# Fitting a minibinder to the helices of FliJ

Let's begin with the surface the binder covers, a long helical face of flagellar FliJ from Sphingomonadales. Greasy and aromatic side chains run along it, with charged ones among them.

Here is the target: MKTPYDGAMRVQQREIDDVRVAISVQVSQLVQIENNRAEVEAAMEREARIAAGDILFSSHAYVERMCAQRARLREDQAVVDAQLGRLRNKAMAAYSSFKAIESAADSFRTEAERARENAEQAQLDDRSATAFALGRGPVRRRSP

And here is our starting binder, built on two helices: MDKEIQKLREKANKLLDKVNKLSEKVEKSTDGKEKFKLAIKAAQTILELIDTAEEILEKQRKLN

The predicted pose of the binder on its target:
Amino acid sequence: MKTPYDGAMRVQQREIDDVRVAISVQVSQLVQIENNRAEVEAAMEREARIAAGDILFSSHAYVERMCAQRARLREDQAVVDAQLGRLRNKAMAAYSSFKAIESAADSFRTEAERARENAEQAQLDDRSATAFALGRGPVRRRSP
Amino acid sequence: MDKEIQKLREKANKLLDKVNKLSEKVEKSTDGKEKFKLAIKAAQTILELIDTAEEILEKQRKLN
Repeated sequence: MKTPYDGAMRVQQREIDDVRVAISVQVSQLVQIENNRAEVEAAMEREARIAAGDILFSSHAYVERMCAQRARLREDQAVVDAQLGRLRNKAMAAYSSFKAIESAADSFRTEAERARENAEQAQLDDRSATAFALGRGPVRRRSP
Repeated sequence: MDKEIQKLREKANKLLDKVNKLSEKVEKSTDGKEKFKLAIKAAQTILELIDTAEEILEKQRKLN
């Protein structure tokens, strides 16, 4: 059954889809940043083991570069975390709007169904009354 | 009304509560690795909430 809320529900559907896509992109970025961070941490752990075993093979420039990379990844993570926070707030607002619209559409359908059932029952009563007056048996189950 | 839709609404309410709790943990976390894991979990929970909302919409379309 169509409701006066069908247009609003389509708009809400598109908003939800947009937020889903945006969140999925940010999650993929966070996973990639974490993978890169894990690689840098592993590289630094390997360098620390080498330095502990033989200080002559330690590379200050390499360690400094790895520390700089780690710092950049932390900055990137902070940016993506902030963006995901904004998208989370947008998703919660979109869900609240969806819930309000869905509830209104459901109430409309429920009331329309009651009105139809009432009209159908009244029509059945009229058919029975008409059939009785004309001497015809209506198609019904209450005659046994 | 529809028992399937009511179950989905209850699921959505639980997911919403979980999102709020995870979001608080993300804000309070000072450990970068813990914060990363919580942020991903919060985002995945939001995706589940959105999927649940779309399932409600799909089932309501079938009632029409």

Every structure and binding effect you'll meet is a model's prediction, not an experimental finding. Each candidate is made from, and compared with, the best design so far, which I'll call the template. Substitutions are always in the binder, and numbered residue names belong to the target unless I say otherwise.

## Candidate 1

Engineered into the template, A to M at position 12, L to F at 49, L to Y at 57 and Q to D at 60 are predicted to loosen binding. Positions 12 and 49 lay against Y95, 57 met M9, Q13 and F98, and 60 hydrogen-bonded to E102. Now no reliable pose emerges, so I can only suggest crowding, or repulsion between aspartate and E102.

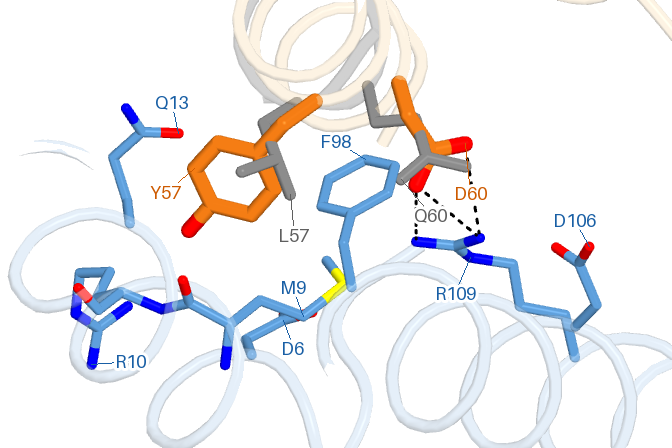
L to Y at 57 and Q to D at 60 near M9, Q13 and F98, with old side chains gray, new ones orange and the target blue. The close-ups each come from a single predicted structure, whose polar contacts are dashed; only those that persist from model to model count as bonds in the text.

## Candidate 2

Once we make F to V at position 36, L to F at 47, A to S at 53 and L to A at 57, the modelled interaction is greatly strengthened. Valine keeps L30 and E34 but releases Q77, while phenylalanine adds S24 to its hold on R20 and I23. Serine hydrogen-bonds to Q13, and alanine gives up M9. Less bulk at 36 and 57 may seat the helix better. This becomes the template.

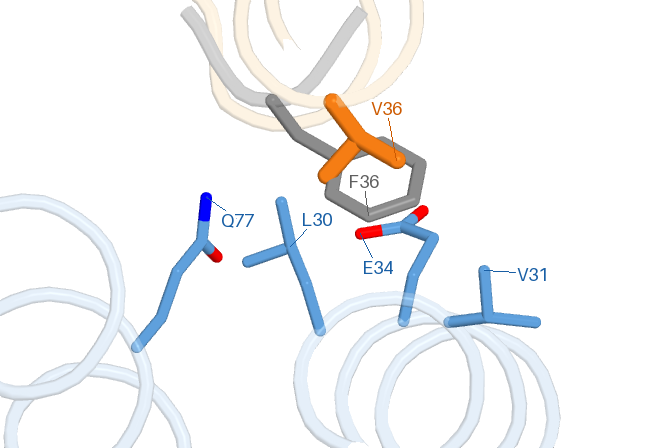
F to V at 36, with L30, V31, E34 and Q77.

## Candidate 3

Predicted binding with V to I at position 36 and A to L at 43 worsens sharply. Isoleucine reaches Q77, and leucine presses on I23 and R88 where alanine hardly touched the target. But the binder shifts, and its first helix loses Y95, K99 and D106. Perhaps the extra bulk acts as a wedge.

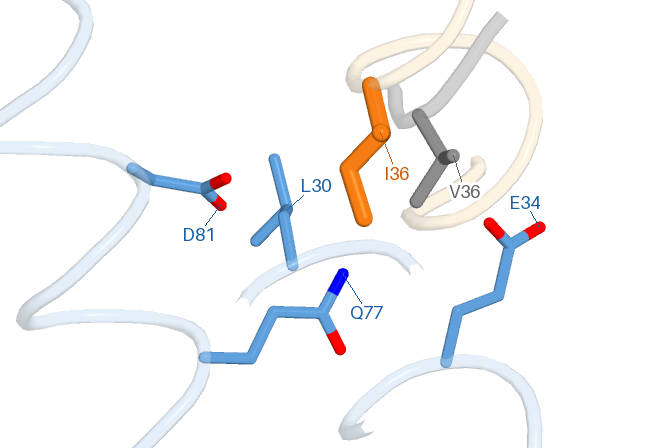
V to I at 36, with L30, E34, Q77 and D81.

## Candidate 4

Built into the template, A to N at position 39, I to F at 46, E to M at 54 and Q to K at 60 tighten predicted binding. Asparagine reaches L30 and L84 and hydrogen-bonds to R88, while position 46 moves from I23 and R88 to A91 and M92. Methionine, resting on Q13, sacrifices a salt bridge with R20 but removes an acid near D17. Lysine turns hydrogen bonding into salt bridges with E102 and D106, a natural fit for that acidic patch. We carry all four forward.

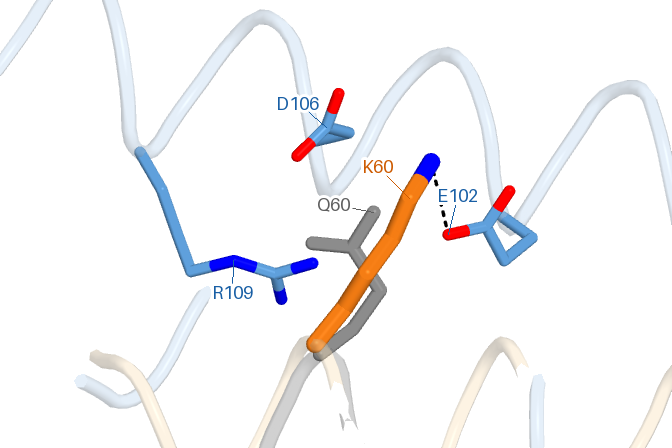
Q to K at 60, with E102, D106 and R109, the old binder overlaid on the new pose.

## Candidate 5

Once K to E at position 35, N to T at 39, F to Y at 47 and M to Q at 54 are made, the computed interaction is badly undermined. Position 35 now repels D81 instead of pairing with it, threonine loses L84 and R88, and glutamine only grazes Q13. Tyrosine's new hydrogen bonds, to S24 and the R20 backbone, apparently cannot compensate.

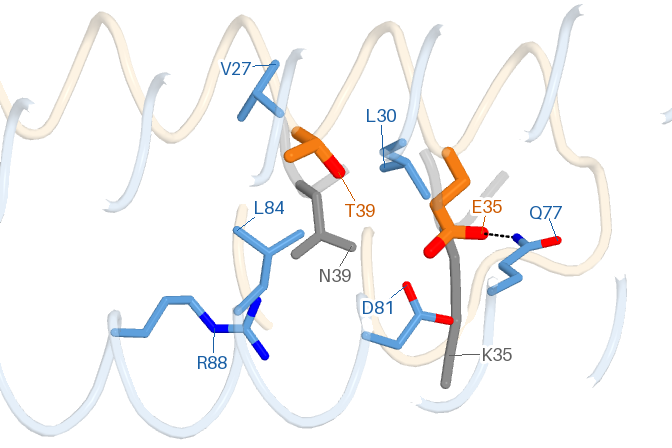
N to T at 39 and K to E at 35, with L30, D81, L84 and R88.

## Candidate 6

Binding with K to L at position 33 and L to V at 49 is predicted to worsen greatly. Yet 33 still meets E34 and 49 still meets Y95, while the binder's V26 leaves R88. These contacts hardly explain such a drop, though removing a positive charge beside E34 could contribute.

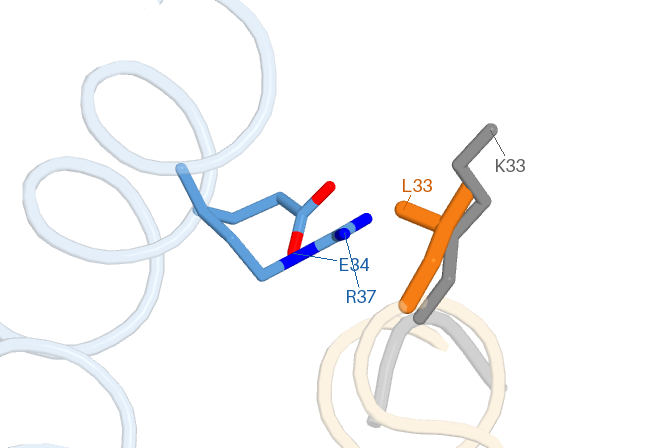
K to L at 33, with E34 and R37.

## Candidate 7

Introduced together, R to I at position 9, K to Q at 35, F to L at 47 and N to S at 64 loosen modelled binding considerably. Position 9 has no steady partner either way, leucine retains R20 and I23, and serine adds hydrogen bonds to M1 and R109. I suspect the neutral glutamine, which forfeits the D81 salt bridge, although the binder's I50 also leaves Y95.

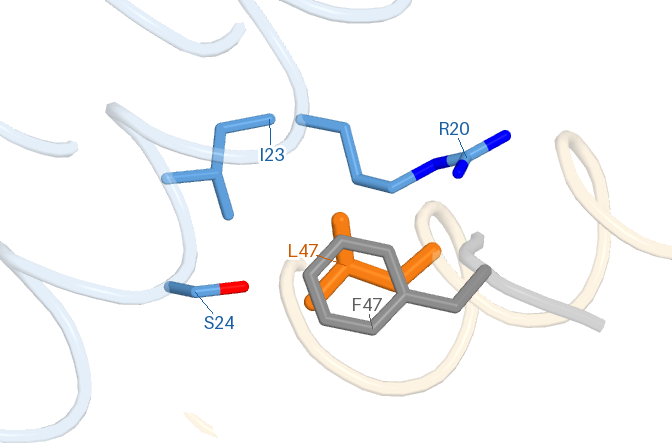
F to L at 47, with R20, I23 and S24.

## Candidate 8

Once we make F to Y at position 46 and R to V at 61, the predicted interaction is undermined. The ring abandons A91 and M92 for I23 and R88, and the binder's S53 loses its hydrogen bond to Y95. Valine finds T3, where arginine had no steady partner, but the exchange seems a poor one.

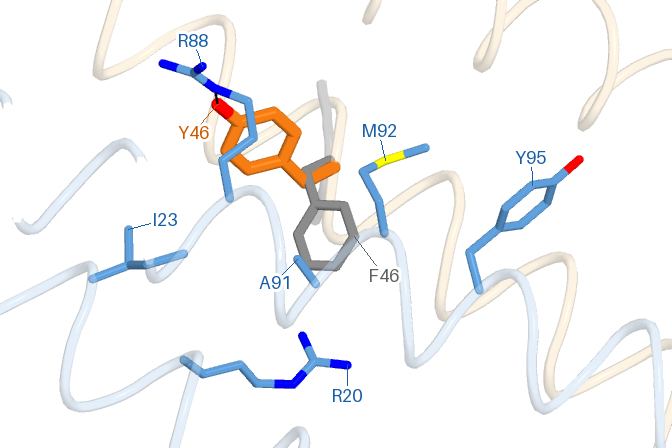
F to Y at 46, with I23, R88, A91 and M92.

## Candidate 9

Computed binding with K to R at position 35, F to Y at both 46 and 47, and N to H at 64 holds. Arginine keeps the D81 salt bridge, histidine stays on R109, and tyrosine 47 hydrogen-bonds to S24. Notice that tyrosine 46 remains on A91 and M92 this time, so where the ring sits may matter more than its hydroxyl. We keep the template.

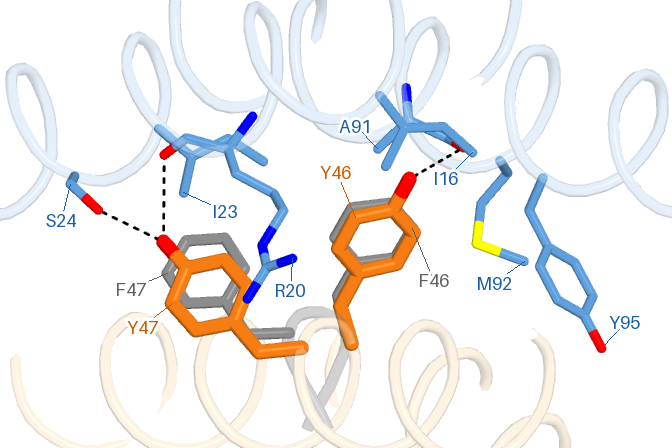
F to Y at 46 and 47, with R20, S24, A91 and M92.

## Candidate 10

Placed in the template, K to R at position 35, D to M at 51, M to A at 54 and R to E at 61 are expected to loosen binding. Arginine again pairs with D81, and 61 stays unengaged. The likelier costs are methionine dropping the R20 salt bridge and alanine falling short of Q13.

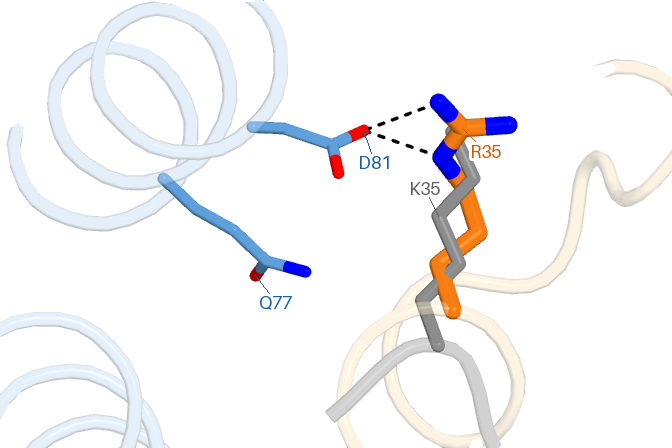
K to R at 35, with Q77 and D81.

## Candidate 11

Once S to Y at position 23 and D to N at 51 are made, the modelled interaction is preserved. Tyrosine lies on R88 and M92, where serine only brushed R88. Asparagine trades the R20 salt bridge for a hydrogen bond, so a neutral polar partner may suffice there. The template stays.

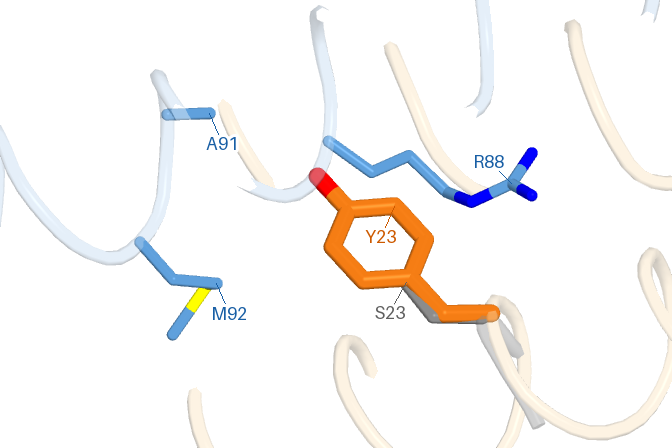
S to Y at 23, with R88, A91 and M92.

## Candidate 12

Predicted binding with N to D at position 13 and R to E at 61 holds. Neither original residue had a steady contact, and only the new glutamate skims M1 and R109. Charge seems to matter little at these margins, and we adopt neither substitution.

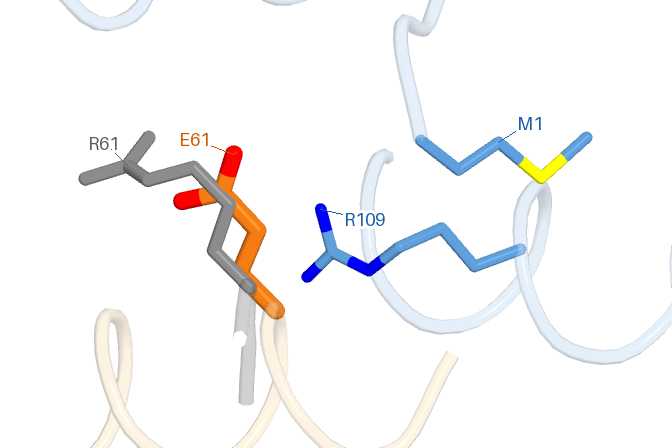
R to E at 61, with M1 and R109.

## Candidate 13

Engineered into the template, K to Y at position 33, N to L at 39, K to R at 60 and N to D at 64 loosen computed binding severely. These positions engaged E34, R88, the E102 and D106 pair, and R109, respectively. Leucine cannot supply asparagine's hydrogen bond, but without a trustworthy pose we cannot assign blame.

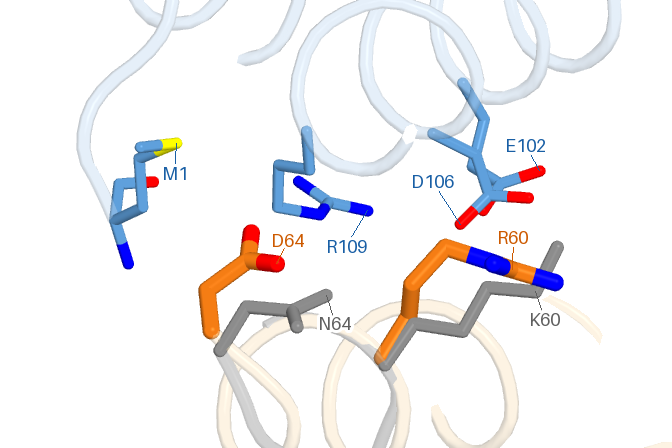
K to R at 60 and N to D at 64, overlaid on the earlier pose with M1, E102, D106 and R109.

## Candidate 14

Once we make I to K at position 40 and A to W at 42, the predicted interaction is strengthened. Lysine largely gives up isoleucine's contact with V31. Tryptophan, however, spans I23, R88 and M92, where alanine had no steady contact. Its broad ring suits those long side chains and plausibly drives the gain, though it is never tested alone. Both enter the template.

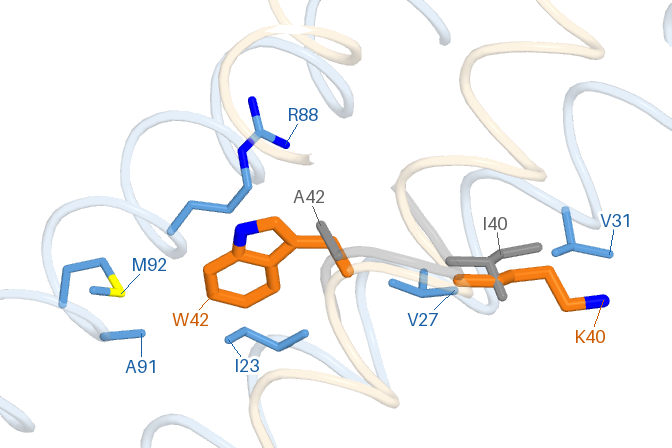
A to W at 42 and I to K at 40, with I23, V31, R88 and M92.

## Candidate 15

Binding with G to H at position 32, N to S at 39, F to Y at 47 and M to W at 54 is expected to hold. Histidine hydrogen-bonds to Q77, and tyrosine to the S24 backbone. Tryptophan keeps methionine's partners, Q13, I16 and F98, and bonds to D17. These gains may offset serine's faded contacts with L30, L84 and R88. The template stands.

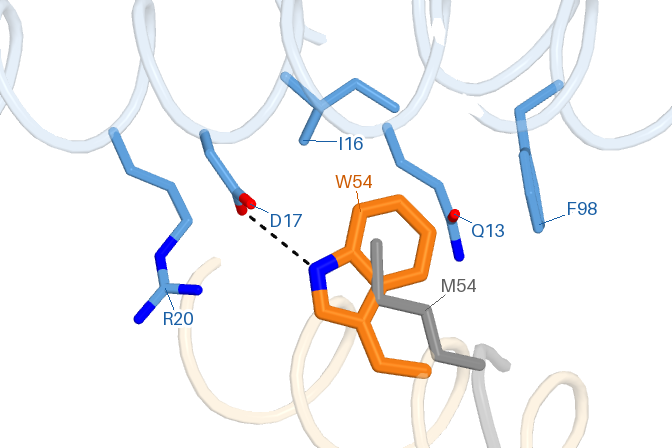
M to W at 54, with Q13, I16, D17 and F98.

## Candidate 16

Added to the template, V to Y at position 26, K to M at 40, L to R at 49 and S to M at 53 loosen predicted binding drastically. Tyrosine slackens the contact with R88, while methionine 40 gains V27. Arginine hydrogen-bonds to Y95, but methionine 53 loses serine's bond to it, and the binder's K35 parts from D81. Longer side chains may crowd Y95.

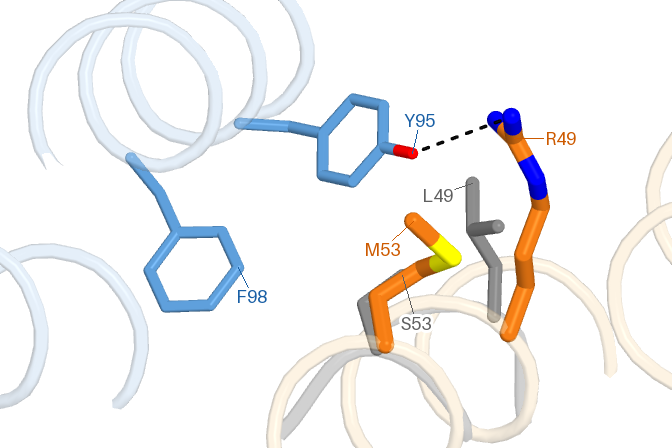
S to M at 53 and L to R at 49, with Y95 and F98.

## Candidate 17

Once K to W at position 40, F to L at 46, D to E at 51 and N to L at 64 are made, the modelled interaction is undermined. Tryptophan gains V27, glutamate retains R20, and 64 keeps M1 and R109. Leucine 46 scarcely reaches A91 and M92, and the binder's I50 leaves Y95, suggesting that the ring is missed.

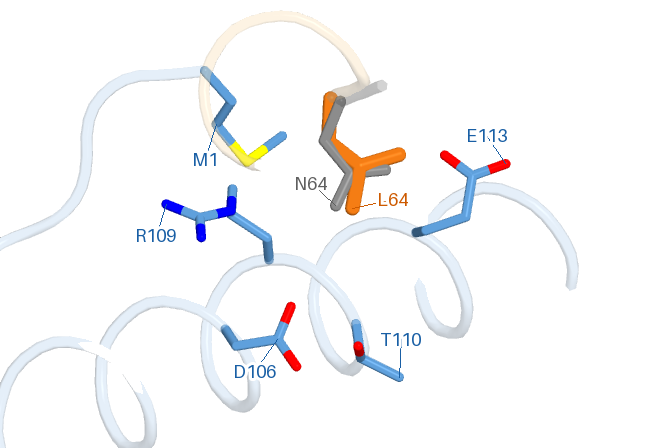
N to L at 64, with M1, D106 and R109.

## What FliJ wants

The best design is candidate 14, predicted to bind far better than our start: MDKEIQKLREKANKLLDKVNKLSEKVEKSTDGKEKVKLNKKWAQTFFELIDTSMEIAEKKRKLN

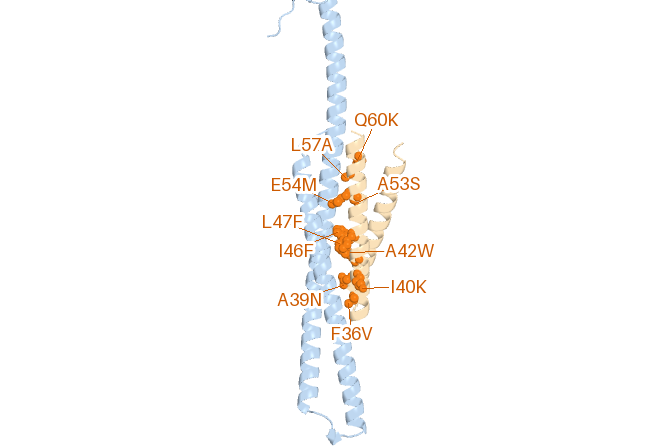
The final complex, with the target pale blue, the binder pale orange and side chains changed from the start as orange spheres.

Since the substitutions came in groups, take these preferences as inferences. The predictions favor an interface carried by the binder's second helix, with aromatics in the middle: W42 across I23, R88 and M92, F46 on A91 and M92, and a ring at 47 beside R20. Around Y95 they favor the binder's L49, I50 and small, polar S53, with a sizeable side chain at 54 covering Q13, I16 and F98.

They also favor a positive charge at 35 for D81, lysine at 60 for D106, asparagine at 39 for R88, and aspartate or asparagine at 51 for R20. Positions 36, 43 and 57 appear best kept compact. What they suggest avoiding is extra bulk there or against Y95, acids facing D81 or E102, and the loss of lysine at 33 beside E34.